# Designing a minibinder against a PemK family regulator

The target is a PemK family transcriptional regulator from Paenibacillus polymyxa.

Target sequence: MNATLERERVDAKLIKKFDVWMADLGKPEGSVQAGVRPVMVISNNIGNRFSPVVVVVPITAQIQKAKLPTHVLMRKEDCGIDRDSVVQFEQHITILKDKLSVKFFEAPAKYRTVMNDALHMSTADI

Starting binder: DEAVRRAFGRSLDPDDPEARARFAALLEERAAELPPAEEDLRRRYVREAREIRRYLRENGREPR

Nothing here was measured in the lab: every structure and outcome comes from a computer prediction of the interface.

## The rim of the interface

The first candidate makes Arg10→Ile and Pro14→Leu in the binder and is disfavored by the calculation. Arg10, in helix 1, only grazes target Asp82, and Pro14, in the following loop, brushes target Arg37. The variant has no reliable pose, a loss these faint contacts do not explain.

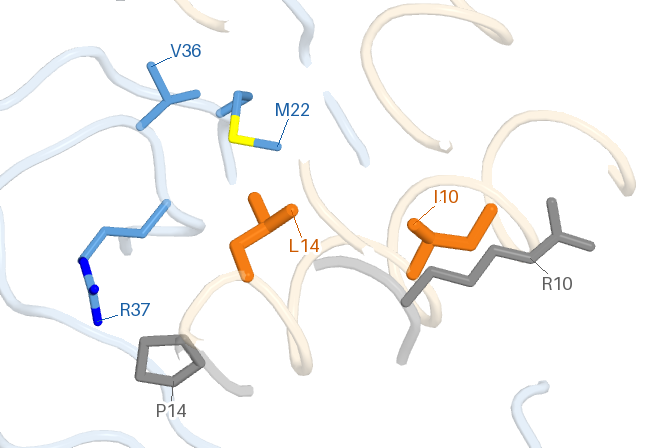
Binder Pro14→Leu and Arg10→Ile with target Met22, Val36 and Arg37; old side chains are gray, new ones orange and target residues blue. These views use one predicted model apiece and draw its polar contacts as dashes; a bond that most other predictions lack is treated as absent in the text.

Val4→Ile, Tyr45→Trp and Glu48→Arg together are disfavored. In the starting design, Val4 rests on target Phe104, while Tyr45 and Glu48, in helix 3, lie against target Val102 and Ser101. All three substitutions add bulk at existing contacts, so crowding may be why the model cannot place this binder confidently.

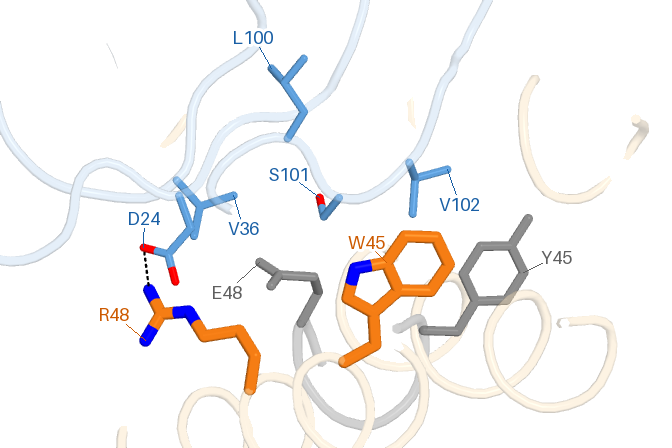
Binder Glu48→Arg and Tyr45→Trp with target Asp24, Val36, Leu100, Ser101 and Val102.

The calculation disfavors Tyr45→Trp paired with Glu51→Phe, and again the pose is uncertain. Trp45 is common to this candidate and the previous one, which casts suspicion on a larger ring beside target Val102. But Phe51 also replaces an acid that barely reaches target Val36, and could be responsible.

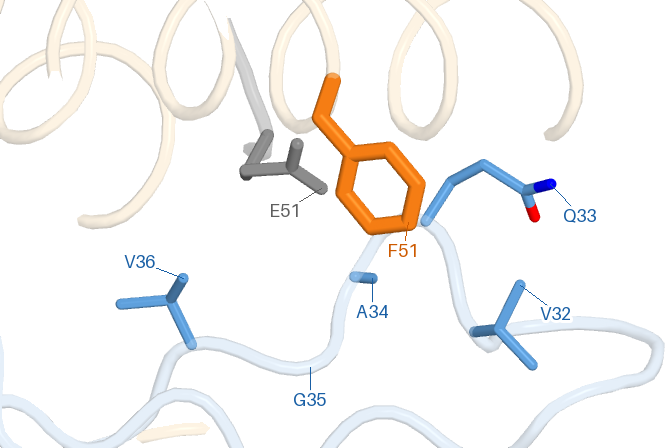
Binder Glu51→Phe with target Val32, Gln33, Ala34, Gly35 and Val36.

## Helix 1 and the surface around target Pro38

Glu2→Pro, Ser11→Ala and Glu39→Asp are favored by the calculation, and all three enter the current lead. Binder positions 2 and 39 make no consistent target contact before or after. Ala11 keeps the serine's packing on target Met22 and Pro38 and adds Phe104, while binder Arg20 no longer sits close to the like charge of target Arg37. Removing a hydroxyl from a nonpolar patch plausibly helps, though that substitution is not tested alone.

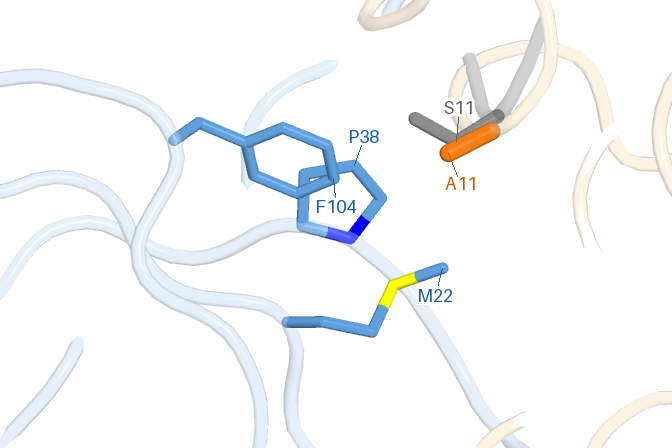
Binder Ser11→Ala with target Met22, Pro38 and Phe104.

A candidate with Phe8→Leu, Arg10→His and Arg20→Gln is strongly disfavored and has no dependable pose. In the current lead, Phe8 nestles among target Val20, Pro38, Ile59, Ile81, Phe104 and Phe105, and its backbone hydrogen-bonds to Asp82. Leucine may underfill that hydrophobic pocket. Arg10's light touch on target Asp82 and Arg20's hydrogen bond to the target Val36 backbone are also at stake, so the cause is not isolated.

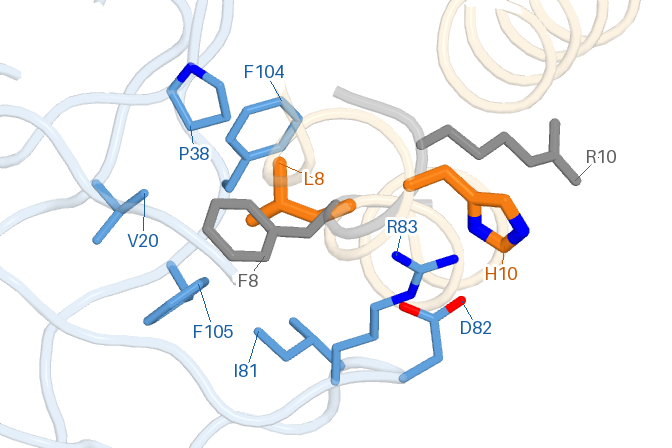
Binder Phe8→Leu and Arg10→His with target Val20, Pro38, Ile81, Asp82, Arg83, Phe104 and Phe105.

With Ala11→Val and Arg54→Glu, the calculation is essentially indifferent, and the current lead stays. Valine meets the same target Met22, Pro38 and Phe104 as alanine, and binder position 54 has no lasting contact with either charge. The patch seems to accept a slightly larger nonpolar group without rewarding it.

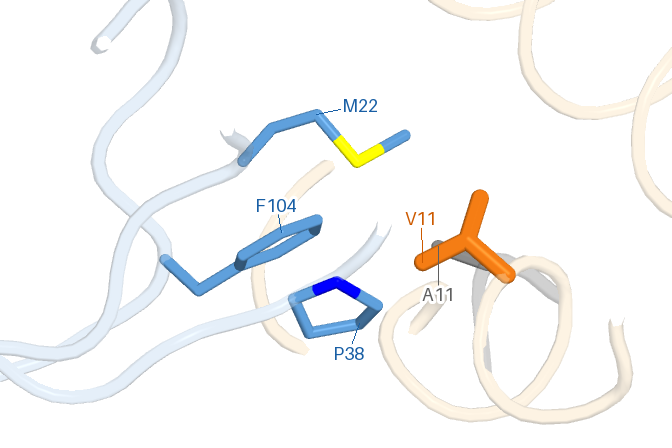
Binder Ala11→Val with target Met22, Pro38 and Phe104.

## The surface around target Met22 and Ser101

Combining Ala7→Ile, Phe23→Arg and Arg44→Met is heavily disfavored, leaving no trustworthy pose. Ala7 hardly touches target Asp82, but Phe23, in helix 2, covers target Met22 and Phe104, and Arg44 hydrogen-bonds to the backbone of target Ser101. Putting a charge on the greasy patch and removing a polar side chain from Ser101 could each be costly.

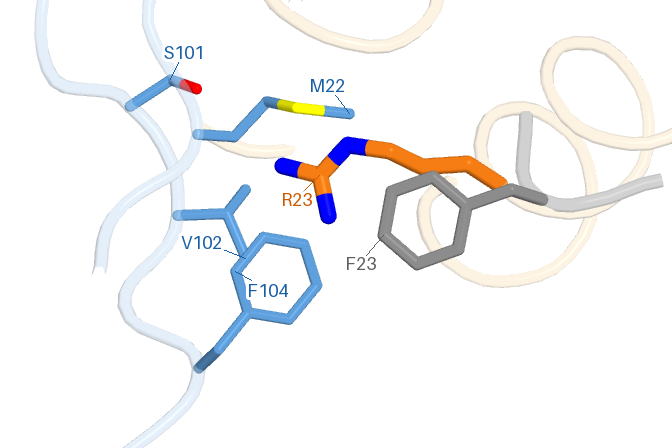
Binder Phe23→Arg, laid onto the earlier design's pose, with target Met22, Ser101, Val102 and Phe104.

The calculation strongly favors Pro17→Gly with Glu48→Ser, and both pass into the current lead. Position 17, in helix 2, stays clear of the target. Ser48 keeps the glutamate's hydrogen bond to target Ser101 but gives up its packing, including that on Met22 and Val102. Nearby, binder Arg47 gains hydrogen bonds to the backbones of target Asp98 and Leu100, and Arg44 reaches target Val10; binder Leu12 loses target Arg83. The shorter side chain may let helix 3 settle better, although Gly17 could contribute indirectly.

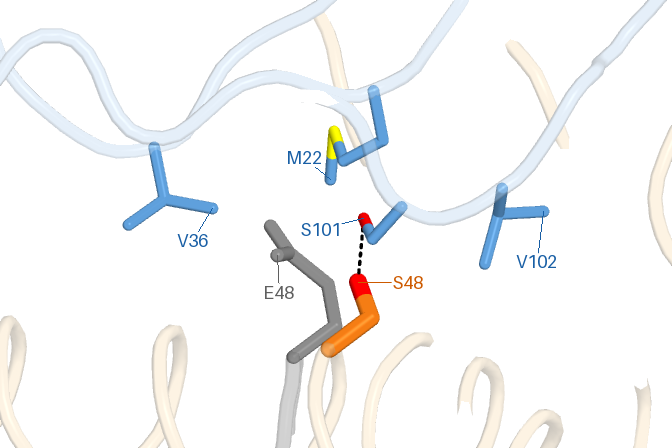
Binder Glu48→Ser with target Met22, Val36, Ser101 and Val102.

## The Phe8 pocket and neighboring loops

Next come Phe8→Leu, Arg47→Lys and Ser48→Arg, which are strongly disfavored and give no credible pose. Leucine again replaces the pocket-filling ring. Lysine has less scope than arginine for bridging the target Asp98 and Leu100 backbones, and Arg48 puts a long chain where serine bonds to target Ser101. Both Leu8 and Arg48 have appeared in disfavored candidates before, always with other substitutions.

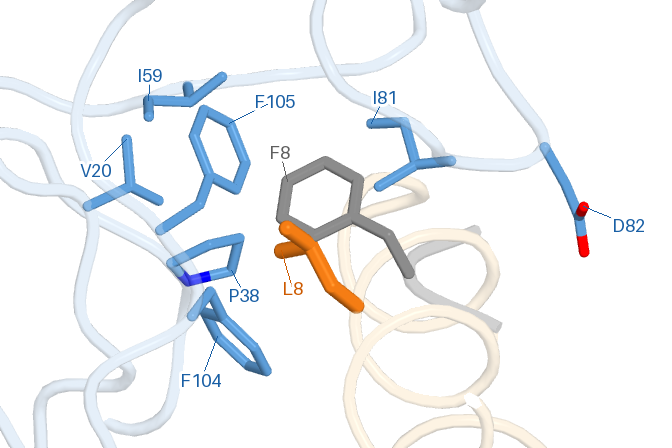
Binder Phe8→Leu with target Val20, Pro38, Ile59, Ile81, Asp82, Phe104 and Phe105.

Arg5→His with Arg20→Asp is also strongly disfavored, and the pose becomes unreliable. Arg5 lies along target Gly80 and Phe105 and hydrogen-bonds to the Cys79 backbone, while Arg20 bonds to the target Val36 backbone. Both replacements are shorter and may fall short of these partners.

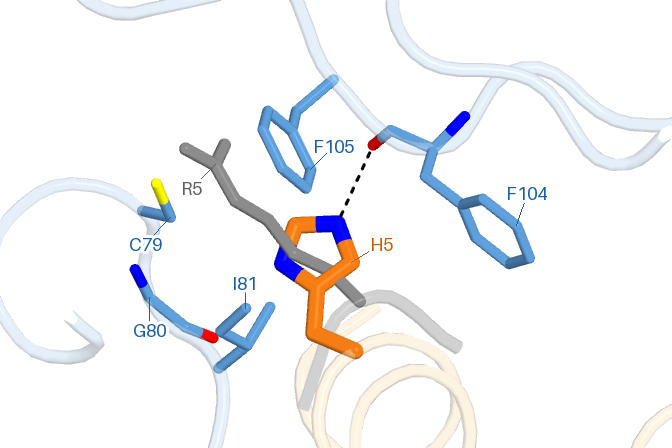
Binder Arg5→His with target Cys79, Gly80, Ile81, Phe104 and Phe105.

For Leu12→Lys, Phe23→Leu and Ile52→Val, the calculation comes out strongly against. Lys12 retains the packing on target Pro38, Ile59, Thr60 and Ala61, and adds hydrogen bonds to Ser85 and the Arg83 backbone. Binder Tyr55 also gains target Val36. However, Leu23 loses target Met22, Val52 scarcely reaches the Met22 and Val36 that isoleucine covered, and binder Phe8 loses its backbone bond to target Asp82. The new polar contacts apparently cannot offset thinner hydrophobic packing, and the lysine's charge may itself be a cost.

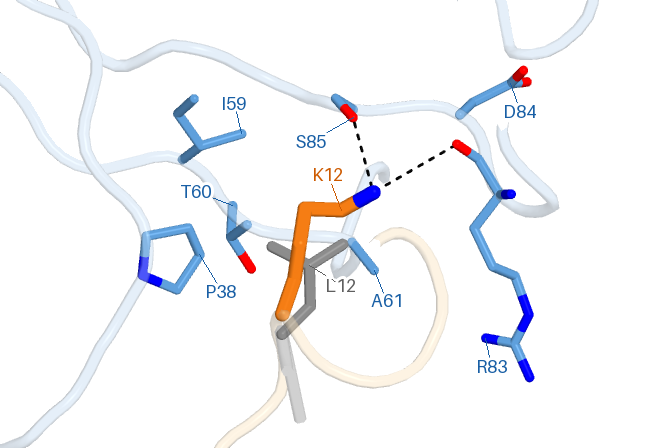
Binder Leu12→Lys with target Pro38, Ile59, Thr60, Ala61, Arg83, Asp84 and Ser85.

Ser48→Ala and Glu51→Asp are disfavored. Without the hydroxyl, position 48 loses its hydrogen bond to target Ser101 and only skims Ser101 and Val102. Asp51 still touches target Val36, but stops packing on target Asp24 while remaining near its like charge. Binder Leu27 also slips off target Val102. Smallness alone may not be enough at position 48, though the effects cannot be separated.

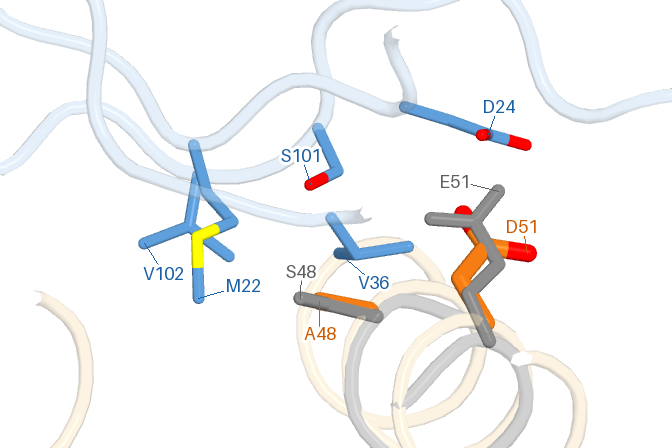
Binder Glu51→Asp and Ser48→Ala with target Met22, Asp24, Val36, Ser101 and Val102.

A large drop accompanies Arg5→Asp, Asp13→Asn and Glu58→Met: the candidate is disfavored and has no secure pose. Aspartate is poorly suited to replace Arg5's long reach to the target Cys79 backbone, and neutral Asn13 cannot keep the binder loop's salt bridge with target Arg83. Glu58 only brushes target Lys27, so it seems the least likely cause.

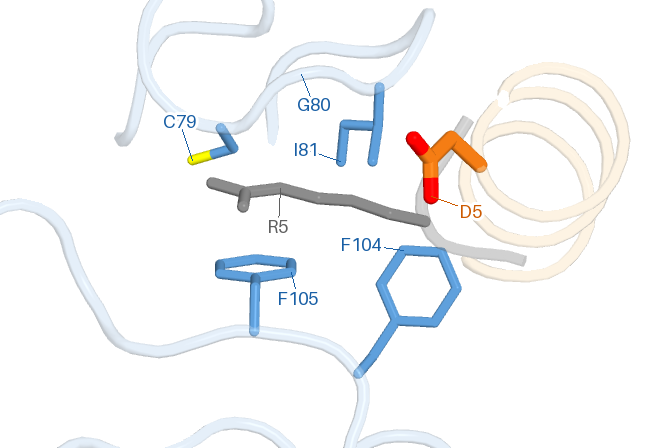
Binder Arg5→Asp with target Cys79, Gly80, Ile81, Phe104 and Phe105.

## Target Val36 and the Asp24 side

Arg20→Gln with Arg61→Leu is favored by the calculation and becomes the current lead. Glutamine preserves the hydrogen bond to the target Val36 backbone, and position 61 has no steady contact either way. Binder Ala11 regains target Phe104, and Leu12 trades target Pro38 for Arg83 and Ser85. Binder Glu51 loses target Val36, and Arg54 loses a salt bridge to target Asp24. A neutral donor may suit the neighborhood of target Arg37, but these mixed shifts give no clear explanation. The result does suggest that Gln20 was not the main problem when it accompanied Leu8 and His10.

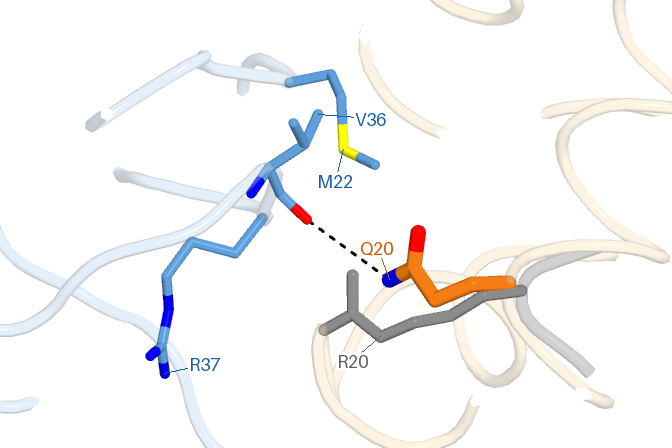
Binder Arg20→Gln with target Met22, Val36 and Arg37.

## Nonpolar contacts of helix 1

Val4→Ala, Arg5→Asn and Phe8→Gly are sharply disfavored, with no convincing pose. Together they trim the side chain on target Phe104, shorten the one reaching target Cys79 and remove the pocket's ring entirely. Much of helix 1's packing is presumably gone, and glycine may also weaken the helix itself.

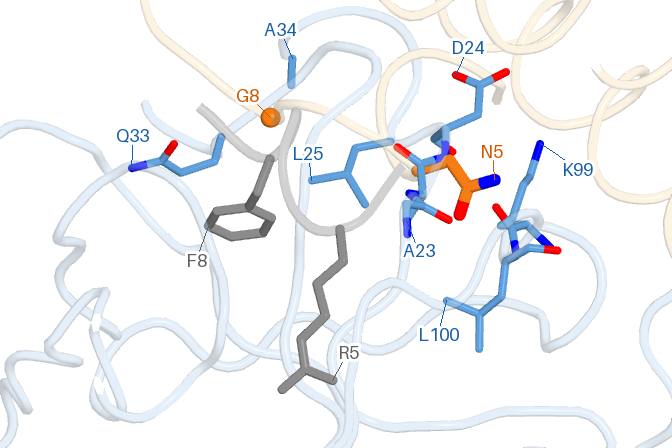
Binder Phe8→Gly and Arg5→Asn, laid onto the earlier design's pose, with target Met22, Asp24, Leu25, Gln33, Lys99 and Leu100.

The calculation strongly disfavors Ala11→Glu plus Glu51→His and cannot settle on a pose. Glu11 would press a carboxylate against target Met22, Pro38 and Phe104, where serine, alanine and valine all fit. That is the likelier liability, although His51 also alters the contact with target Asp24.

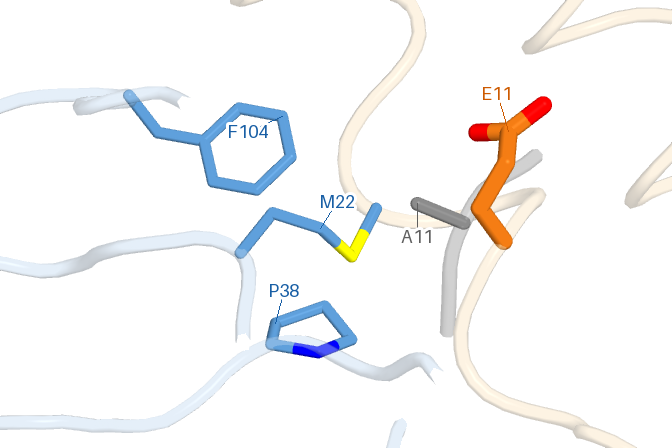
Binder Ala11→Glu with target Met22, Pro38 and Phe104.

## Helices 2 and 3 along the target backbone

Gln20→Tyr and Leu27→Ala, both in helix 2, are strongly disfavored and leave the pose in doubt. A rigid ring may be unable to bond to the target Val36 backbone as flexible arginine and glutamine do. Leu27 only grazes target Val102, so any cost of shortening it might lie in the binder's own packing.

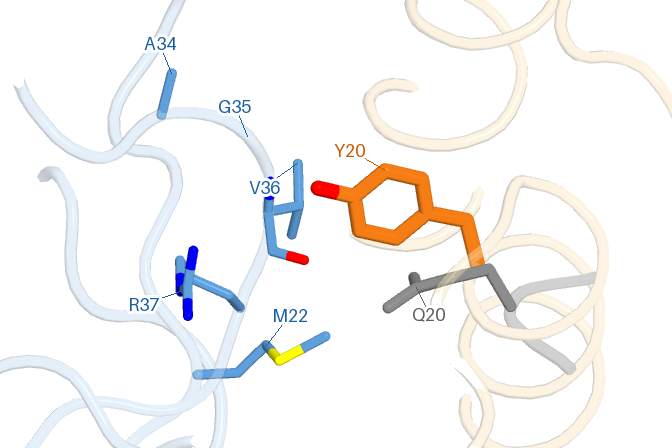
Binder Gln20→Tyr, laid onto the earlier design's pose, with target Met22, Ala34, Gly35, Val36 and Arg37.

Ala7→Leu, Arg43→Lys and Glu51→Arg are strongly disfavored by the calculation. Leu7 stays marginal at target Asp82, and Lys43 loses the arginine's packing on target Arg7. Arg51 removes the like-charge pairing with target Asp24 and bonds to the target Asp98 and Lys99 backbones. Yet binder Arg47 loses its bonds to target Asp98 and Leu100, and Ala11 loses target Phe104. The new arginine may displace a better-placed one.

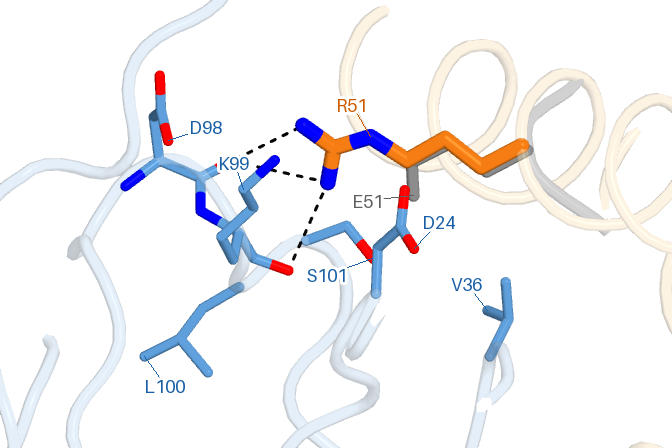
Binder Glu51→Arg with target Asp24, Val36, Asp98, Lys99, Leu100 and Ser101.

## The complete interface

The best design overall carries Glu2→Pro, Ser11→Ala, Pro17→Gly, Arg20→Gln, Glu39→Asp, Glu48→Ser and Arg61→Leu. The calculation strongly favors it over the start, and its predicted interface is confident.

Final binder: DPAVRRAFGRALDPDDGEAQARFAALLEERAAELPPAEDDLRRRYVRSAREIRRYLRENGLEPR

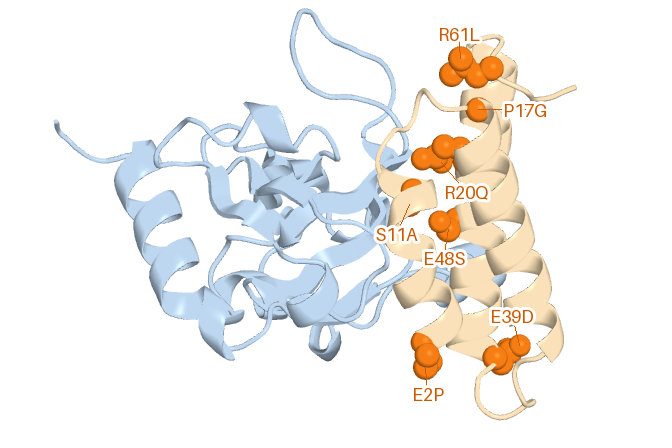
The whole final complex, with the target pale blue, the binder pale orange and side chains that differ from the start as orange spheres.

## What this target wants

Because substitutions came in groups, the preferences at single positions are inferences. The predictions favor a hydrophobic center: binder Phe8 in the pocket lined by target Val20, Pro38, Ile59, Ile81, Phe104 and Phe105, flanked by Val4 and Leu12. Binder Phe23 and Ile52 cover target Met22, and position 11 suits a small nonpolar residue such as alanine or valine.

Around that center, they favor side chains that reach the target's backbone: binder Arg5 to Cys79, Gln20 to Val36, Arg44 to Ser101, and Arg47 to Glu8, Asp98 and Leu100. Binder position 48 does best with a small hydrogen-bonding serine facing target Ser101, and Arg50 adds a salt bridge to target Glu8.

The predictions argue against shrinking binder Phe8, Phe23 or Arg5, placing charge at positions 11, 12 or 23, and adding bulk at 45 or 48. They also favor leaving binder Glu51 alone: despite its like-charge neighbor, target Asp24, every candidate that replaces it is disfavored.